The surface this antibody Fv covers is made mostly of loops: the C-terminal tail of an HPr-rel-A system PqqD family peptide chaperone, and a short stretch beside it. Both present arginine and phenylalanine side chains.

Target: MERVEAELFTDGGNDAVVRLPGRNFPGVLIQGDTLSILRTDVAELIELCAAGDLEEARHAASLLHADLDEKLLRYTDALDAHGIRRPFF

Starting Fv: VH: QVQLLESGGGLVQPGRSLRLSCAASGFTLRDYVMHWVRQPPGKGLEWVSGSDESGVTQVYADSVKGRFTISRDSAKNSLHLQMNSLRVEDTALYYCAKQIEYDYSDDFYPMAIDIWGQGTMVTVSS VL: AIRMTQSPSSLSASVGDRVTITCRASQSIGIDLNWYQQKPGKAPNLLIYAASRLQSGVPSRFSGSGSGTDFTLTISSLQPEDFATYYCQQSFSRPYTFGGGTKVEIK

Backbone model:
Amino acid sequence: MERVEAELFTDGGNDAVVRLPGRNFPGVLIQGDTLSILRTDVAELIELCAAGDLEEARHAASLLHADLDEKLLRYTDALDAHGIRRPFF
Amino acid sequence: QVQLLESGGGLVQPGRSLRLSCAASGFTLRDYVMHWVRQPPGKGLEWVSGSDESGVTQVYADSVKGRFTISRDSAKNSLHLQMNSLRVEDTALYYCAKQIEYDYSDDFYPMAIDIWGQGTMVTVSS
Amino acid sequence: AIRMTQSPSSLSASVGDRVTITCRASQSIGIDLNWYQQKPGKAPNLLIYAASRLQSGVPSRFSGSGSGTDFTLTISSLQPEDFATYYCQQSFSRPYTFGGGTKVEIK
Repeated sequence: MERVEAELFTDGGNDAVVRLPGRNFPGVLIQGDTLSILRTDVAELIELCAAGDLEEARHAASLLHADLDEKLLRYTDALDAHGIRRPFF
Repeated sequence: QVQLLESGGGLVQPGRSLRLSCAASGFTLRDYVMHWVRQPPGKGLEWVSGSDESGVTQVYADSVKGRFTISRDSAKNSLHLQMNSLRVEDTALYYCAKQIEYDYSDDFYPMAIDIWGQGTMVTVSS
Repeated sequence: AIRMTQSPSSLSASVGDRVTITCRASQSIGIDLNWYQQKPGKAPNLLIYAASRLQSGVPSRFSGSGSGTDFTLTISSLQPEDFATYYCQQSFSRPYTFGGGTKVEIK
């Protein structure tokens, strides 16, 4: 275990925006339980596609996209508030 | 070999429409941010529009917003620019342009354009 | 939109001269400044990105410097193939705006 100082751009709750030492851009801290849920959501989407249930697959994909979009919005809001450009288009 | 080839330019009257196409070869268009940049005869470069890799995010210069639409055709590996309500000031050579490769291990995330097409000329004249 | 002001708009120089072109942004853009070269009848070519990073294949006589609002492109010893128009471009904030260009001509 190594202890480091990092810059926190949000509260310390879920999906915290943090810049580690030596990085130009912040990242998003995804908790391990959140990451496991995301993986499960993708697995369910894969099963719906394989079953040919395209209506439910599109719904599942939409929920996953909205979740990722919310995390990305939290990230970009934090960067904007601190005058950091987004590292993507 | 990486190439971009624009087509669809021509002479049109004000208020008409044109659709520009850009065929990409040597790379998969879906992997890159793509841009349209124009250059009026004898003048400088003007950024027109950009599309992220997936086509979810599309951004336009104020001068064309609401009139132009950028889109992708992944099946044809092509980028398009639908140009409606054309004006004389839209007269320019239109370039299709590829943003430099994203390498997140390089903590710069450059947004520069590294590959340009030859351009297709659009002339708007009555 | 962020305005980019290039100067001079044109210059005349001889082979072997040191050439300096400046670009000023209307607000801070960090290091998100790119330089392009364009020869008559040709598409632009990327020279420098991130203010100072040389694109692969670009001769080492080209260099870029600056951060914030003031940026410089330098050609240490001008060559015959360097007579062209040079553009800066900010990529800090969309829309990604270009400078007005600097034409480098034979004296």

Every structure and binding outcome here comes from computation, with no experiment behind it. Numbering runs sequentially along each chain; antibody residues carry VH or VL, and bare residue numbers belong to the target. Each round mutates the template, the best design so far.

## Round 1: Around R85

What does VH Y109→N + VL D32→Y + VL S91→E do? VH Y109 lies against F25 and P87, VL D32 forms a salt bridge with R85, and VL S91 grazes that arginine.

Predicted affinity increases, and this becomes the template. VL E91 takes over the salt bridge while VL Y32 rests against R85. VH N109 keeps the tyrosine's contacts and adds a hydrogen bond to the P87 backbone. Better polar pairing may explain the gain, though no single mutation can be credited.

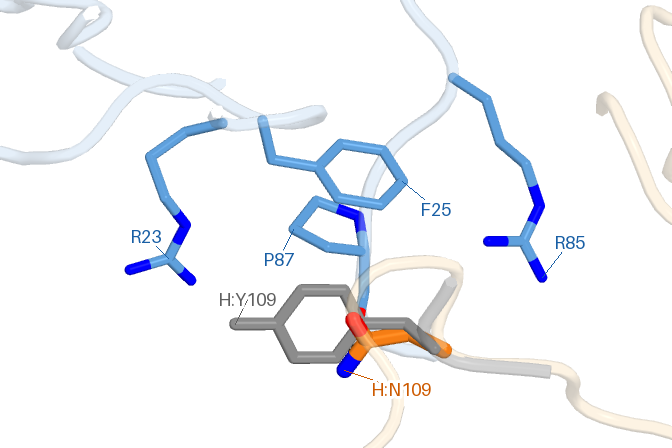
VH Y109→N near R23, F25, R85 and P87, with the old side chain gray, the new one orange and target residues blue. In every panel, a dashed line is a polar contact in that particular model; some don't hold up in repeat predictions, and the text doesn't count them.

## Round 2: Beside a helix

What about VH V56→E, where the valine only brushes H65 on a target helix?

The mutation increases predicted affinity and is kept. Glutamate lies against H65 and hydrogen-bonds to it, which apparently outweighs having the negative D69 nearby.

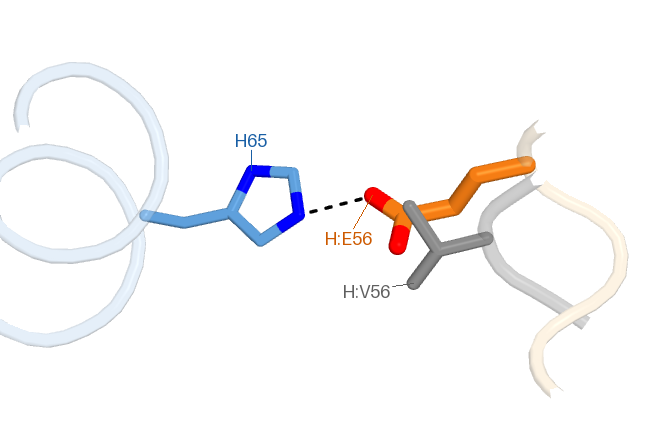
VH V56→E beside target H65.

## Round 3: Three aromatics

How does VH Y102→I + VL Y32→A + VL F92→R fare? In this comparison VH Y102 touches F88 and the F89 backbone, both VL rings meet R85, and VL Y32 hydrogen-bonds to N24.

Predicted affinity decreases sharply. VL R92 reaches the G83 backbone, but VH I102 has no lasting contact and VL A32 hardly meets R85. Lost aromatic packing is a likely cost.

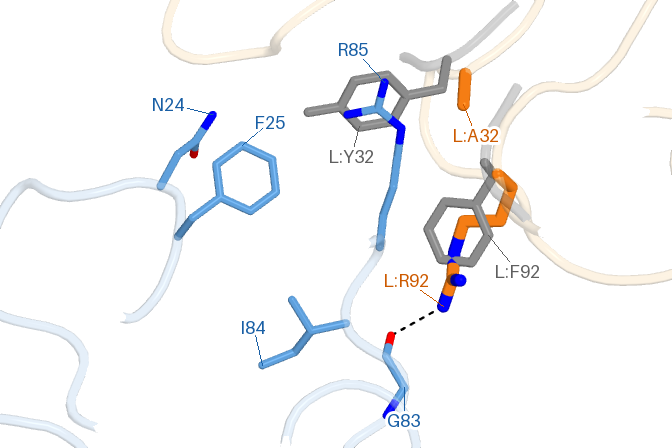
VL F92→R and VL Y32→A with target N24, F25, G83 and R85.

## Round 4: Smaller side chains

What follows from VH Q58→I + VH F108→L + VL Y96→H? VH Q58 has no consistent contact, VH F108 touches N24 and bonds to R85 through its backbone, and VL Y96 meets F89.

Predicted affinity increases, so all three join the template. VH I58 stays out of contact, VH L108 keeps only the backbone bond, and VL H96 still meets F89. These contacts don't explain the gain.

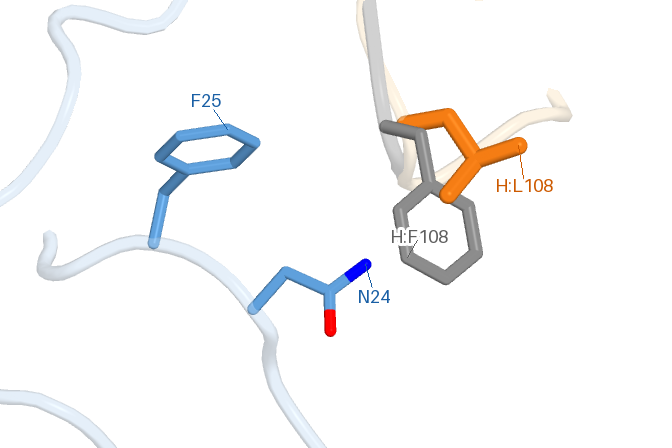
VH F108→L near target N24 and F25.

## Round 5: Two heavy-chain loops

Where does VH S51→L + VH D52→Q + VH N109→R lead? The first two positions skim F89, while VH N109 touches F25 and P87 and bonds to the P87 backbone.

The result is a decrease in predicted affinity. VH R109 keeps the packing but loses that bond and sits near R23, so charge repulsion may contribute.

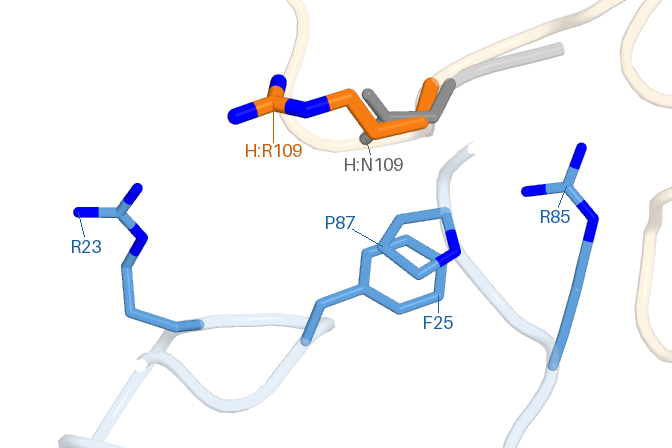
VH N109→R among target R23, F25, R85 and P87.

## Round 6: Revisiting starting residues

What happens with VH N109→Y + VL E91→S + VL R94→Q? VH N109 bonds to P87, VL E91 pairs with R85, and VL R94 leans on F89 close to the like-charged R86.

Predicted affinity decreases steeply. The salt bridge, the P87 hydrogen bond and the VH 109 contact with F25 all go, probably outweighing any relief from repulsion at R86.

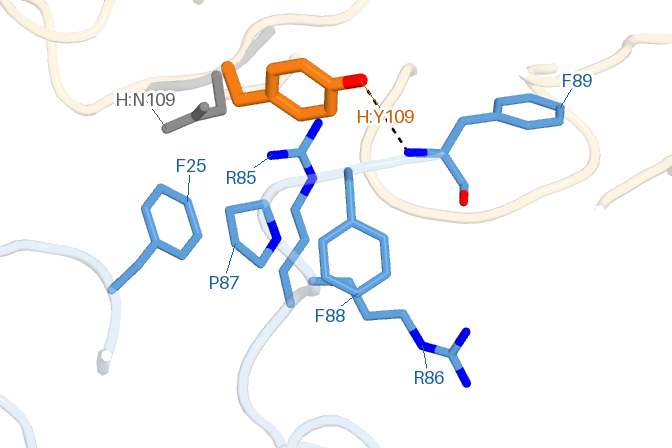
VH N109→Y with target F25 and R85 through F89.

## Round 7: A glycine and two rings

How about VH G50→K + VL Y32→H + VL F92→Y? VH G50 just reaches F89, and both VL rings rest on R85.

There is a large decrease in predicted affinity, and the complex cannot be modelled reliably. Lysine may crowd F89, but the ring swaps could also matter.

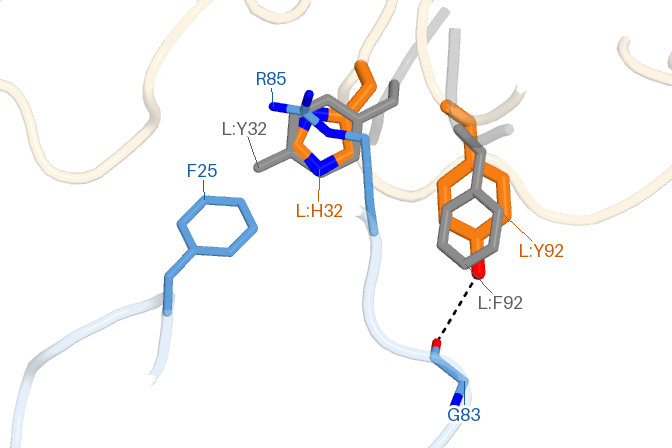
VL F92→Y and VL Y32→H near target F25, G83 and R85.

## Round 8: The glycine alone

What does VH G50→Q do by itself, at that glancing contact with F89?

Predicted affinity decreases greatly, again without a dependable pose. The space left by glycine's missing side chain is probably room that F89 needs.

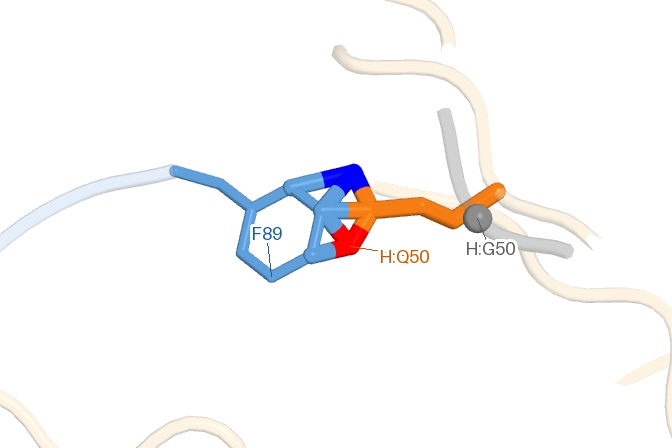
VH G50→Q beside target F89.

## Round 9: Around the last two phenylalanines

What comes of VH G50→V + VH V59→P + VH M111→D? VH G50 grazes F89, VH V59 sits against it, and VH M111 contacts both F88 and F89.

Predicted affinity decreases heavily, and no trustworthy pose emerges. Crowding, a proline-constrained backbone and a charge beside hydrophobic rings are all plausible causes.

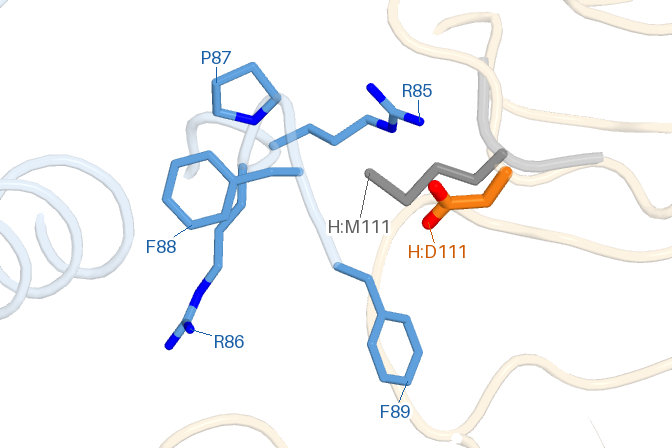
VH M111→D with target R85 through F89, the variant laid onto the template's pose.

## Round 10: The short loop

Does VH D107→S matter? The aspartate forms a salt bridge with R23, and both touches and hydrogen-bonds to N24.

Predicted affinity is essentially unchanged, and the template stays. Serine loses the salt bridge but bonds to N24 through both backbone and side chain, suggesting the charge is dispensable.

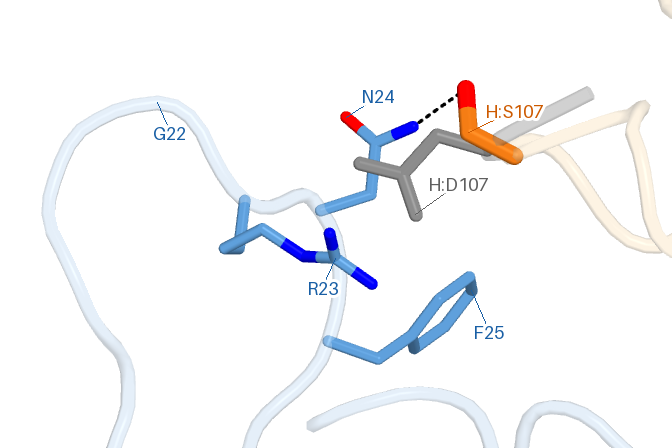
VH D107→S beside target G22, R23, N24 and F25.

## Round 11: Leucine or glutamine

What changes with VH L108→Q, where the leucine's backbone bonds to R85?

Predicted affinity holds about level, so leucine remains. The bond survives, as expected of a main-chain contact, although neighboring VH D107 loses its R23 salt bridge and rearranges against N24.

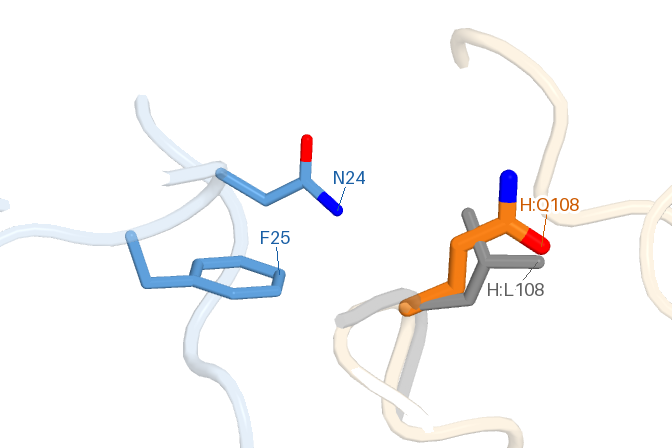
VH L108→Q near target N24 and F25.

## Round 12: Threonine or tyrosine

How does VH T57→Y play out, given that the threonine rests against F89?

It decreases predicted affinity. Tyrosine bonds to D69 and touches L72 but leaves F89, and the new contacts apparently fail to repay that loss.

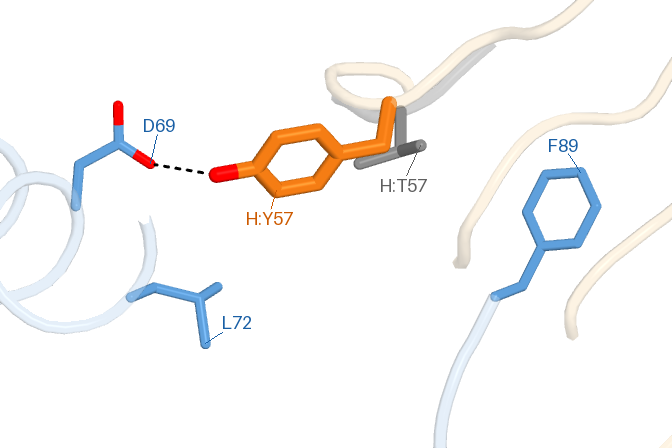
VH T57→Y with target D69, L72 and F89.

## Round 13: Helix and tail

What is the effect of VH G50→S + VH E56→Y + VL R94→T? VH G50 skims F89, VH E56 bonds to H65, and VL R94 lies against F89.

A large decrease in predicted affinity follows. VH Y56 preserves the H65 contacts. VH S50 now presses on F89, while VH H35, VH W47 and VL T94 no longer pack against it, hinting that even serine may displace the ring.

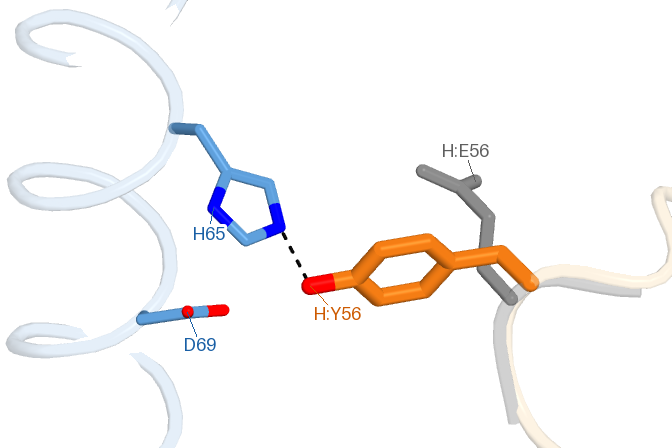
VH E56→Y near target H65 and D69, the old binder laid onto the new pose.

## Round 14: Shifting hydroxyls

And VH S51→F + VH P110→S + VL Y32→F? The VH residues lightly touch F89 and R85 respectively, and VL Y32 rests on R85.

Predicted affinity decreases. The VH contacts remain faint and VL F32 even adds one with F25, so the contacts offer no explanation. Losing proline might loosen CDR-H3.

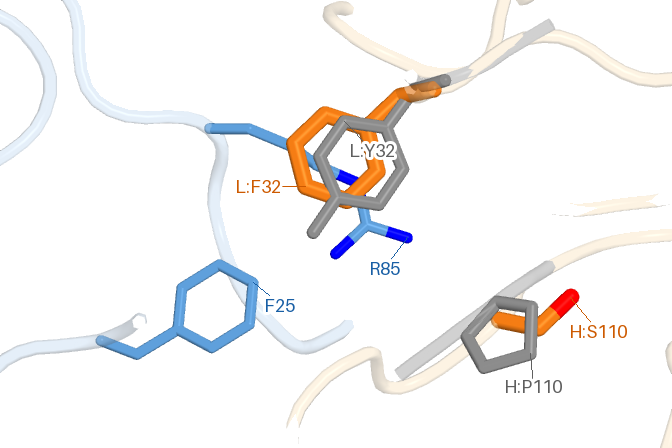
VL Y32→F and VH P110→S with target F25 and R85.

## Round 15: Asparagine or valine

What does VH N109→V do to a position that touches F25 and P87 and hydrogen-bonds to R85 and P87?

Predicted affinity barely moves, and the template keeps asparagine. Valine loses the P87 bond but retains the rest, while VH M111 gains packing against R85 and P87, perhaps compensating.

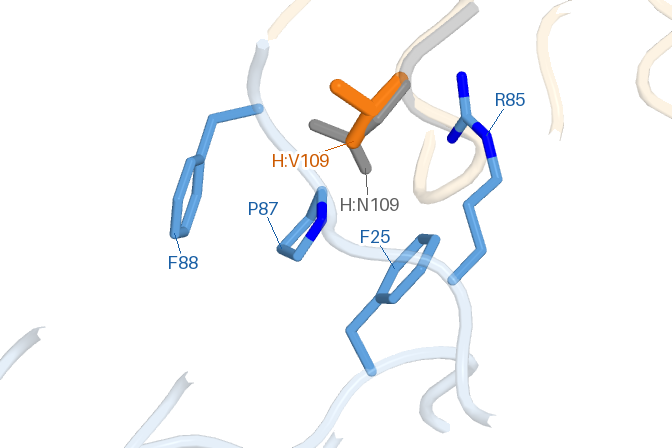
VH N109→V among target F25, R85, P87 and F88.

## Round 16: Along the tail

How does VH D52→G + VH P110→V + VL R94→Q turn out? VH D52 grazes F89, VH P110 grazes R85, and VL R94 meets F89 near R86.

Here predicted affinity decreases. VL Q94 still touches F89, but VH W47 and VL H96 lose it. A loosened pocket or altered loop shape could be responsible.

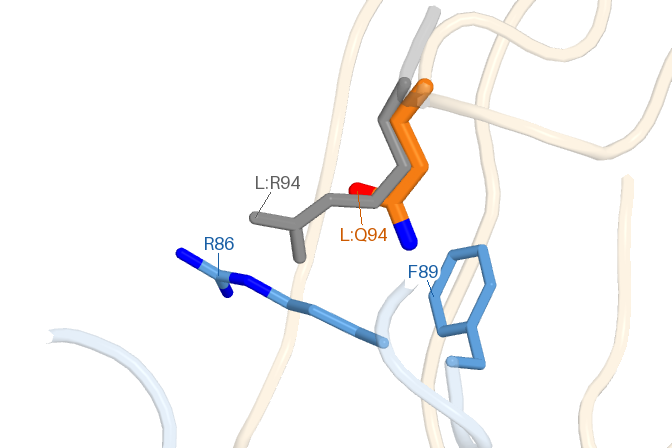
VL R94→Q beside target R86 and F89.

## What this target wants

The best design is the round 4 template, carrying VH V56→E + VH Q58→I + VH F108→L + VH Y109→N + VL D32→Y + VL S91→E + VL Y96→H. Its predicted affinity is far above the starting design's, and its interface is modelled with moderate confidence.

Final Fv: VH: QVQLLESGGGLVQPGRSLRLSCAASGFTLRDYVMHWVRQPPGKGLEWVSGSDESGETIVYADSVKGRFTISRDSAKNSLHLQMNSLRVEDTALYYCAKQIEYDYSDDLNPMAIDIWGQGTMVTVSS VL: AIRMTQSPSSLSASVGDRVTITCRASQSIGIYLNWYQQKPGKAPNLLIYAASRLQSGVPSRFSGSGSGTDFTLTISSLQPEDFATYYCQQEFSRPHTFGGGTKVEIK

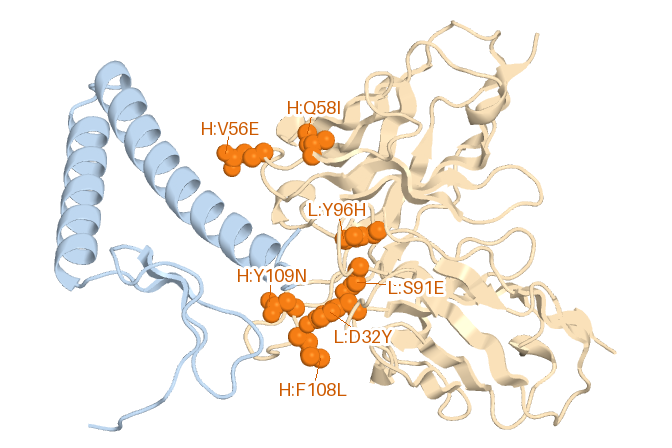
The final complex, with the target pale blue, the binder pale orange and side chains that differ from the start as orange spheres.

The predictions favor an intact pocket for F89, lined by VH V33, VH H35, VH W47, VH T57, VH V59, VH M111, VL R94 and VL H96, with glycine at VH 50. Around R85 they favor an acid at VL 91 and aromatics at VL 32 and VL 92, though these were only tested in combinations. Glutamate at VH 56, bonding to H65, is the one individually isolated gain.

VH 107 to VH 109 supply backbone hydrogen bonds and tolerate some variety, with compact asparagine or valine suiting VH 109. The predictions argue against any of the tested side chains at VH 50 and against tyrosine at VH 57. More tentatively, they disfavor arginine at VH 109, an acid at VH 111, and replacing VH P110 or VL R94.